# Sequence variants of a minibinder against the antitoxin HicB

The target was the antitoxin HicB from Pseudoclavibacter.

Target sequence: MSVVHVVAKRWRGGWEFRLGPEDVTQGATLGDVARQVFDYLETREPGLDHSATSLSVTFDLGTVTEAVDTAKKAIERAEHAHLVADTRLRAAVAAMHRERYASRDIALLLEIDRDRVDELLRSTDSR

Starting binder sequence: VEILSAELTAEPFRRDGRPRFAVRIKFRYRDRAGRERVVTVFQIAPDGQGIADVFALSVAYVRSL

Folding the sequences together gives this model.
Amino acid sequence: MSVVHVVAKRWRGGWEFRLGPEDVTQGATLGDVARQVFDYLETREPGLDHSATSLSVTFDLGTVTEAVDTAKKAIERAEHAHLVADTRLRAAVAAMHRERYASRDIALLLEIDRDRVDELLRSTDSR
Amino acid sequence: VEILSAELTAEPFRRDGRPRFAVRIKFRYRDRAGRERVVTVFQIAPDGQGIADVFALSVAYVRSL
Repeated sequence: MSVVHVVAKRWRGGWEFRLGPEDVTQGATLGDVARQVFDYLETREPGLDHSATSLSVTFDLGTVTEAVDTAKKAIERAEHAHLVADTRLRAAVAAMHRERYASRDIALLLEIDRDRVDELLRSTDSR
Repeated sequence: VEILSAELTAEPFRRDGRPRFAVRIKFRYRDRAGRERVVTVFQIAPDGQGIADVFALSVAYVRSL
């Protein structure tokens, strides 16, 4: 398996896809990167099988880099917090169930749908 | 940015049974610091008008460096 590294950079006419210090291709949109890079590979090394080749795309975002990185990190923190909350919710539902709370009361106390309580109890039992 | 030379080649390229051209344009240019640089811009073009369009876009790209 091989990996081709591409640096994508925006310019007024679209996107530069840099494959080496002296080699670029381009596309109108960022979504063109795979098509353009594999077309390049096919014309440069036509005898090779590129079906196992994967792309590693790095973005040179210039002045917006920090804003993008900050937003992505915030999204990652929110996703992690959600996973932790889900884990704790499952534990609370299980504990209340062991104490014989009815599902309708569990839902009310935890402020979630009864269907969600039933789902959490079912997935715990169906190991 | 000053373009010193541009060498274009267009070779037949088939994709999905359709004729295309693999266009390569090797630019020699002087960058904003005054240094001579080389870049080869690659693109697929569908026909002769497509080759002309790729050339114009590639010139604009190099001038943007």

All structures, and the effects of every sequence change, were predicted computationally rather than measured.

## L57M and Y61Q

L57M and Y61Q were made together in the binder's helix, and predicted affinity decreased relative to the starting design, the initial baseline. Both original residues had rested against target W11, and Y61 had also contacted target E16 and V24, forming a hydrogen bond with E16. The variant could not be placed reliably on the target, so its contacts were unknown, and the effects of the two replacements could not be separated.

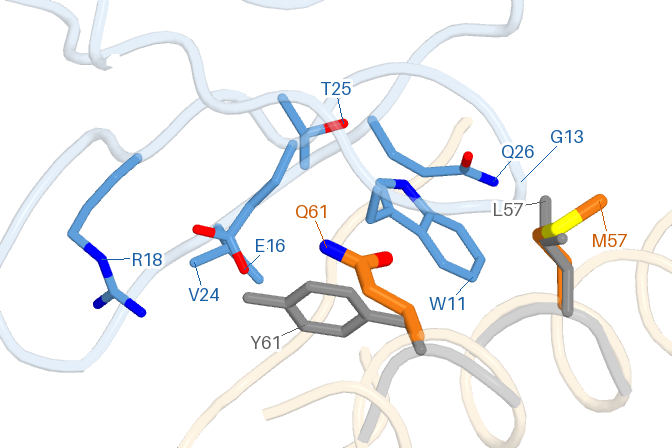
Binder replacements L57M and Y61Q, with old side chains in gray, new ones in orange and target residues, including W11, E16 and V24, in blue. These views use one predicted model apiece and draw its polar contacts as dashes; only those that persist from model to model count as bonds in the text.

## F13S

Against the baseline, the F13S variant lost on predicted affinity. F13, in the binder's first strand, had lain against target helix residues E42 and T43, whereas the small serine made no persistent contact. Binder R24 also lost its hydrogen bond to target T43. New contacts from binder R14 to the backbone of target P46, and from binder L57 to target Q26, apparently did not compensate.

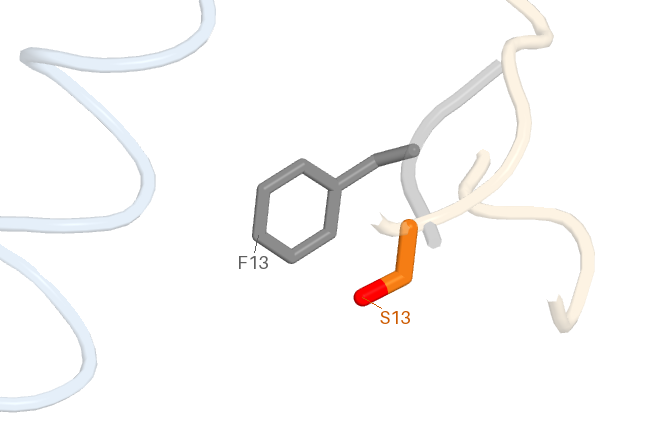
F13S, with the old binder laid onto the new pose and no target residue near enough to be drawn.

## F13V and L57I

The complex with the binder bearing F13V and L57I was predicted to be tighter, and this variant became the baseline. V13, like serine, had no lasting contact with the target. In the helix, I57 kept leucine's contact with target W11 and also reached Q26. Binder R15 now packed against target E42, and binder R24 lay against target T43 and bonded to its backbone, while binder A22 drew away from T43. The gain could have come from either region, and neither replacement was tested alone.

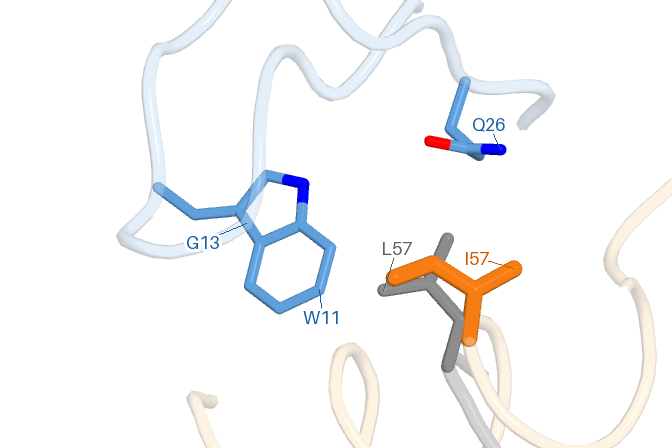
L57I beside target W11, G13 and Q26.

## I44Y

With I44Y in the binder's third strand, predicted affinity decreased sharply. Isoleucine and tyrosine both contacted target D39, and the only loss elsewhere was the packing of binder R15 against target E42. The larger ring may have fitted poorly beside the target helix, but the contacts did not explain so large a drop.

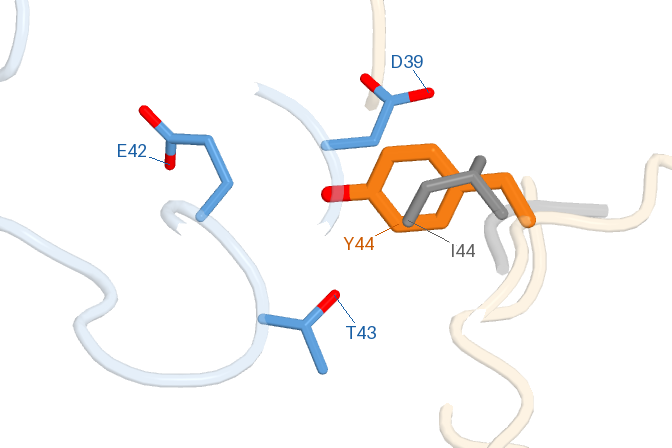
I44Y beside target D39, E42 and T43.

## R15K and I57Q

The variant combining R15K and I57Q lost heavily to the baseline on predicted affinity. In the first strand, R15 had packed against target E42 and formed a salt bridge with it; lysine bridged to both D39 and E42 but gave up the packing. Q57 stayed on target W11 and bonded to the backbone of G13, but no longer reached Q26. Binder R24 also lost its hold on target T43. This variant alone could not show which replacement was responsible.

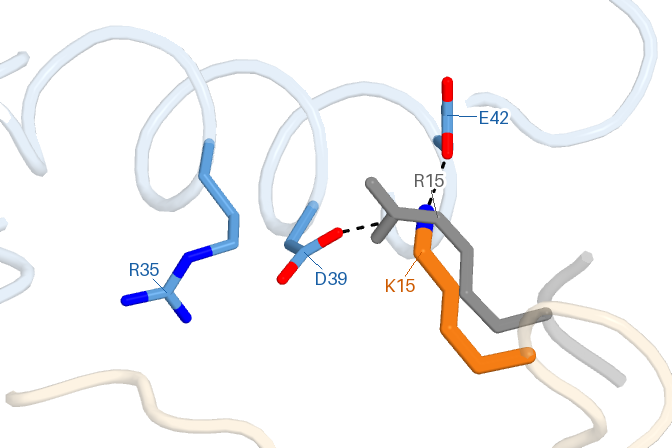
R15K with target R35, D39 and E42.

## V41T

The binder bearing V41T was predicted to form a much looser complex than the baseline. This third-strand position contacted target V24 with either side chain. Threonine resembles valine in shape but has a hydroxyl in place of a methyl, so the penalty may have reflected a polar group held against a nonpolar surface. Contacts from binder R24 to target T43 and from binder I57 to target Q26 also disappeared.

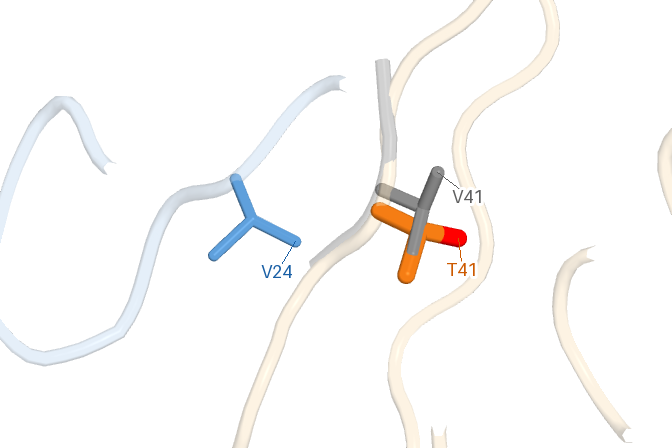
V41T next to target V24.

## A22T

A22T was made in the binder's second strand, and predicted affinity roughly matched the baseline. Alanine had only grazed target T43, while threonine packed against it; meanwhile binder R15 stopped packing against target E42. The added contact brought no evident net benefit, and alanine was retained.

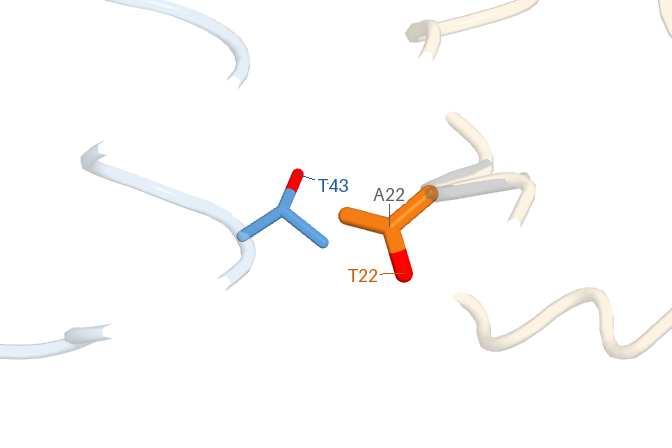
A22T next to target T43.

## F42I and Q43R

Against the baseline, the variant with F42I and Q43R lost by a wide margin on predicted affinity. In the third strand, F42 had contacted target D23, Y40, T43 and R44 while its backbone bonded to target V24 and T25. Its neighbour Q43 had formed hydrogen bonds with target Q26 and Q36. No dependable bound arrangement emerged for the variant. Removing the aromatic ring, replacing the amide with a longer charged group, or both could have been the cause.

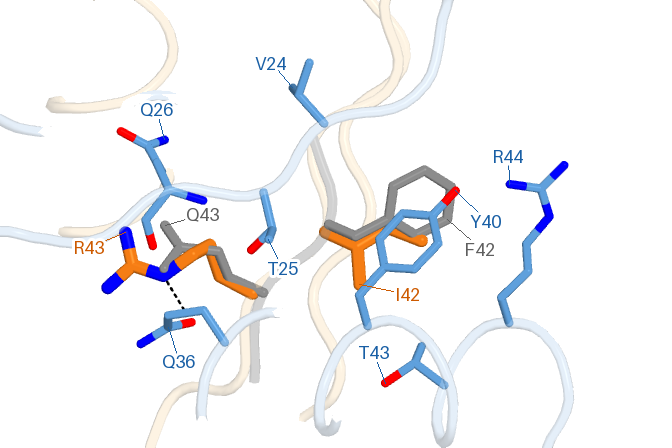
F42I and Q43R among target residues including V24, Q26, Q36, Y40 and T43.

## A22Q

The complex formed with A22Q was predicted to be about as tight as the baseline, which was kept. Like threonine, glutamine made fuller contact with target T43 than alanine had, and binder R15 again lost its packing against target E42. The position appeared to tolerate moderately sized polar side chains without profiting from them.

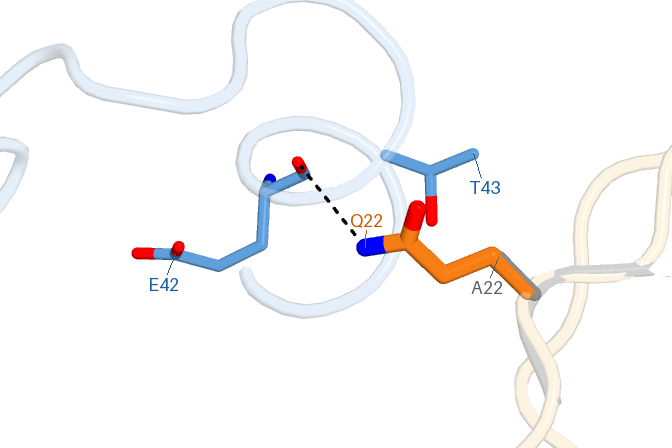
A22Q beside target E42 and T43.

## A22Y

With A22Y on the binder, predicted affinity decreased relative to the baseline. Tyrosine reached target Y40 as well as T43, but binder R24 and F42 both lost their contacts with T43. Since threonine and glutamine had been tolerated, the bulky ring probably competed with its neighbours for the same patch of the target helix.

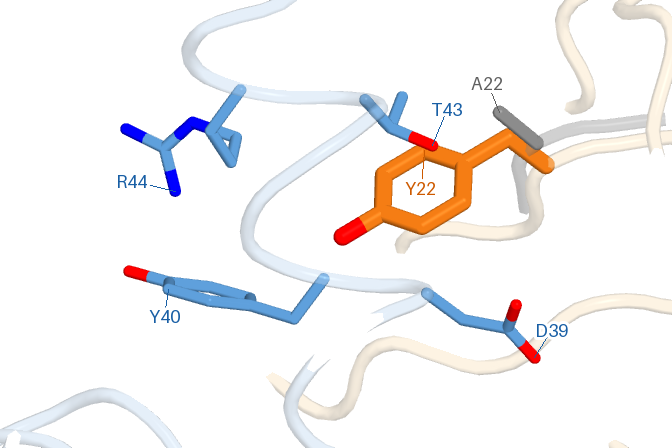
A22Y with target D39, Y40, T43 and R44.

## F42D and Q43H

The variant carrying F42D and Q43H fell far behind the baseline on predicted affinity. Its position on the target was too uncertain for contacts to be assigned. Aspartate put a small, charged group where phenylalanine had met target Y40, T43 and the acidic D23, and histidine may not have reproduced glutamine's bonds to target Q26 and Q36. Either change could have contributed.

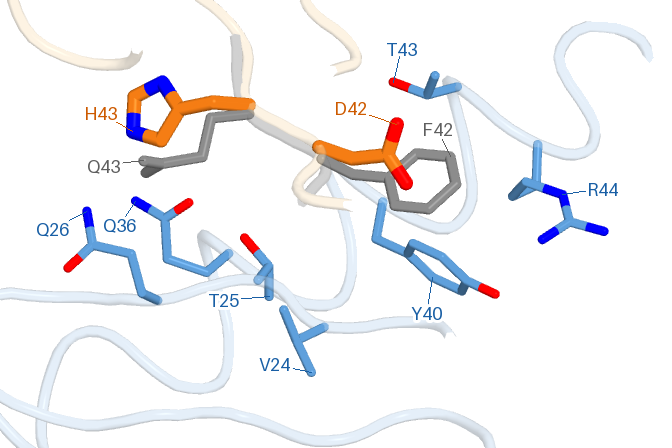
F42D and Q43H laid onto the earlier design's pose, with target residues including V24, Q26, Q36, Y40 and T43.

## S64I

The binder bearing S64I was predicted to form a looser complex than the baseline. Near the end of the binder's helix, serine and isoleucine both touched target W11, and nothing changed elsewhere. The contacts therefore left the result unexplained, although a larger hydrophobic group beside the tryptophan was evidently no advantage here.

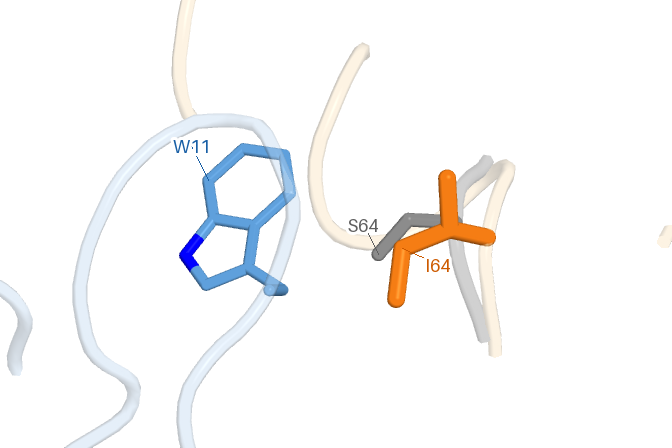
S64I next to target W11.

## I57Q

I57Q was made on its own, and predicted affinity decreased steeply. Glutamine again touched target W11 and bonded to the backbone of G13 while losing isoleucine's contact with Q26. Binder Q43 also lost packing and a side-chain hydrogen bond with target Q26. This replacement was thus sufficient for a large loss without R15K, suggesting that a nonpolar side chain beside target W11 was worth more than the new hydrogen bond.

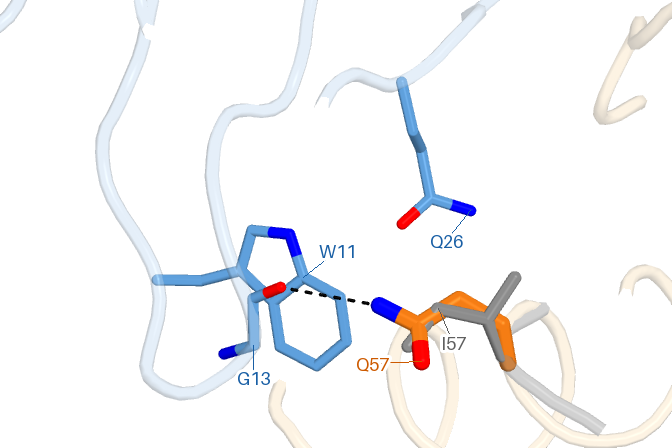
I57Q with target W11, G13 and Q26.

## I57Q and A60D

Against the baseline, the variant pairing I57Q with A60D lost on predicted affinity. Both helix positions still contacted target W11, but Q57 neither reached target Q26 nor bonded to G13, and binder R24 no longer packed against target T43. The loss was smaller than with I57Q alone, so aspartate appeared to offset part of the penalty, for reasons the contacts did not reveal.

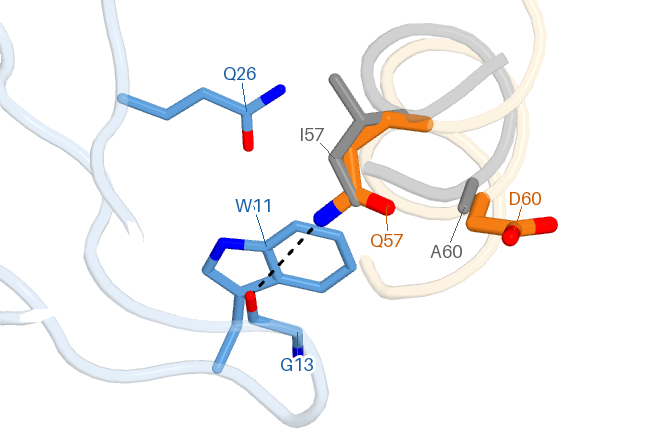
I57Q and A60D with target W11, G13 and Q26.

## F42N

The complex with the F42N binder was predicted to be far looser than with the baseline. Asparagine preserved the backbone bonds to target V24 and T25 and added a side-chain bond to the V24 backbone. However, it packed only against target Y40, whereas phenylalanine had also covered D23, T43 and R44. Binder R24 lost its contacts with target T43 as well. Strand pairing therefore seemed insufficient without a large side chain filling the space against the target helix.

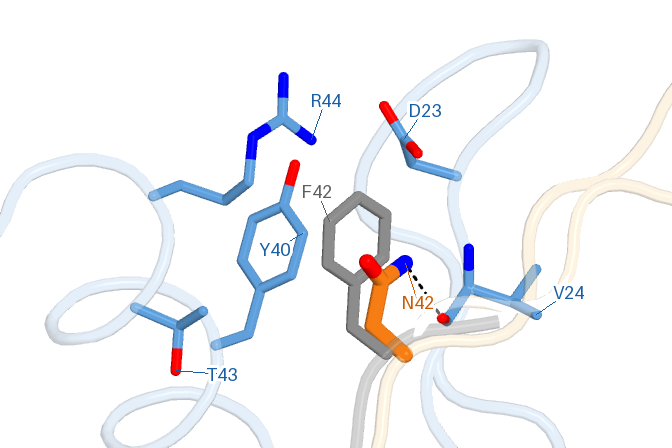
F42N among target D23, V24, Y40, T43 and R44.

## R15L and V38L

With R15L and V38L together, predicted affinity decreased relative to the baseline. L15 lay against target D39 and T43 but could not form arginine's salt bridge to E42. In the third strand, L38 contacted target E22 just as valine had. Binder V13 and A22 gained contact with target T43 while binder R24 lost it. Removing a positive charge from beside an acidic surface was a plausible cause, though V38L could not be excluded.

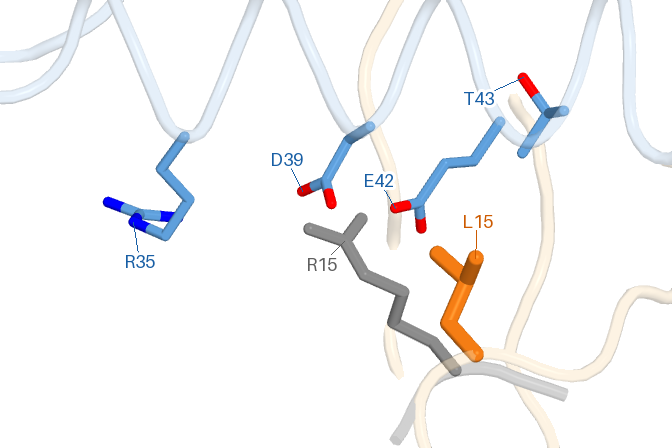
R15L with target R35, D39, E42 and T43.

## R24F

The R24F variant won on predicted affinity and became the baseline. In the binder's second strand, arginine had contacted target T43 and bonded to its backbone, but had also sat close to the like charge of target R44. Phenylalanine instead packed across target Y40, T43 and R44, so the gain probably came from relieved repulsion and broader nonpolar contact. Binder F42 exchanged its contacts with target D23 and R44 for D39, binder R15 gained a hydrogen bond to target T43, and binder I57 lost contact with target Q26.

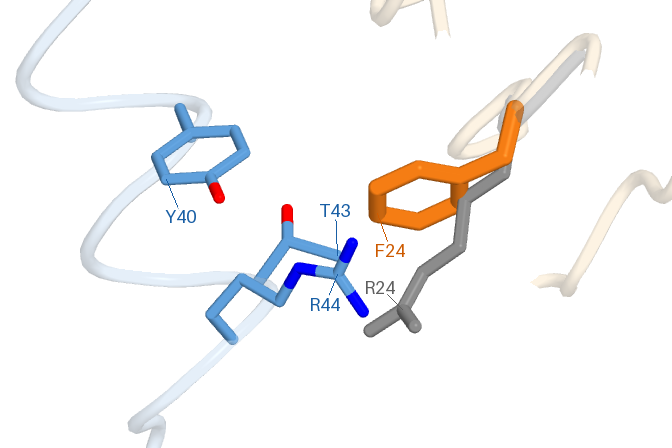
R24F beside target Y40, T43 and R44.

## F42H

The binder bearing F42H was predicted to form a looser complex than the new baseline. Histidine retained phenylalanine's backbone bonds to target V24 and T25 and its packing against D39, Y40 and T43, and it added a hydrogen bond to T43. No lost contact accounted for the decline. As with asparagine, a smaller and more polar side chain may have suited this site less well, despite the extra bond.

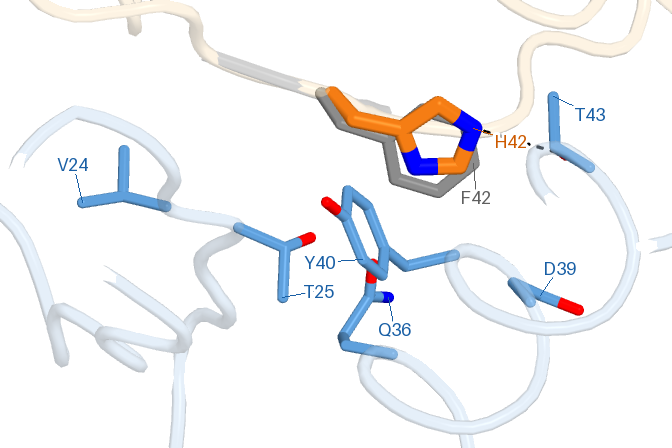
F42H among target residues including V24, D39, Y40 and T43.

## R15K and F42L

R15K and F42L were combined, and predicted affinity decreased relative to the baseline. Lysine kept the salt bridges that R15 now made with target D39 and E42, but lost the packing against E42 and the hydrogen bonds to T43 and the D39 backbone. L42 maintained the strand pairing and the contacts with target Y40 and T43, touching R44 instead of D39. Conserving charge and hydrophobicity was not enough, although the cost could not be assigned to either position.

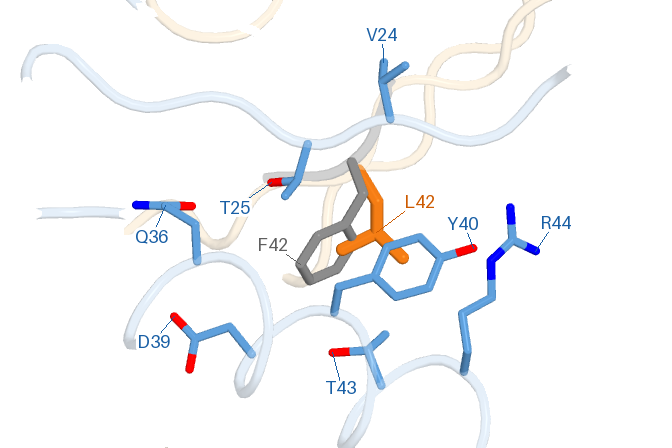
F42L among target residues including V24, D39, Y40, T43 and R44.

## The final design and what the predictions favored

The best design overall carried F13V, R24F and L57I, and its predicted binding was far stronger than that of the starting design, with a confidently modelled interface.

Final binder sequence: VEILSAELTAEPVRRDGRPRFAVFIKFRYRDRAGRERVVTVFQIAPDGQGIADVFAISVAYVRSL

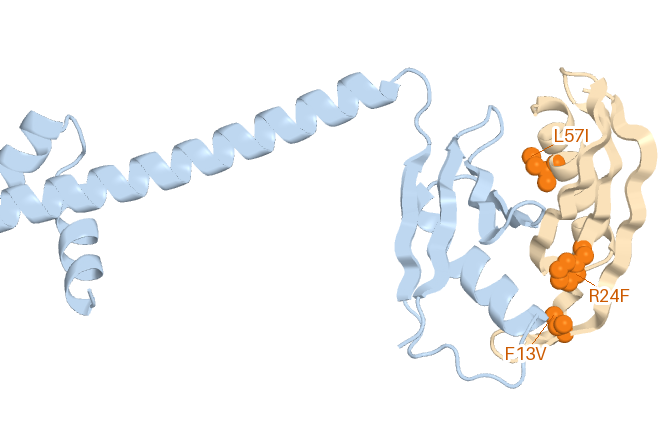
The whole final complex, with the target in pale blue, the binder in pale orange and the side chains of F13V, R24F and L57I as orange spheres.

The predictions favored a binder strand paired with the target's strand, through backbone bonds from binder T40 and F42 to target E22, V24 and T25. Along that strand, they preferred nonpolar valine at binder position 41 against target V24, and isoleucine over tyrosine at position 44. Binder Q43 bonded to target Q26, but was never varied alone.

Against the target helix, the predictions favored phenylalanine at binder positions 24 and 42, together covering target Y40 and T43. Binder R15 complemented the acidic target residues D39 and E42, although its replacements were tested only in pairs. Binder position 22 accepted alanine, threonine or glutamine. Around target W11, the preferred binder helix presented nonpolar I57, small A60 and S64, and aromatic Y61, which also bonded to target E16.

The predictions disfavored polar side chains at binder positions 41, 42 and 57, even where they added a hydrogen bond. They also disfavored a bulky ring at position 22, isoleucine at position 64 and arginine at position 24, close to the positive charge of target R44.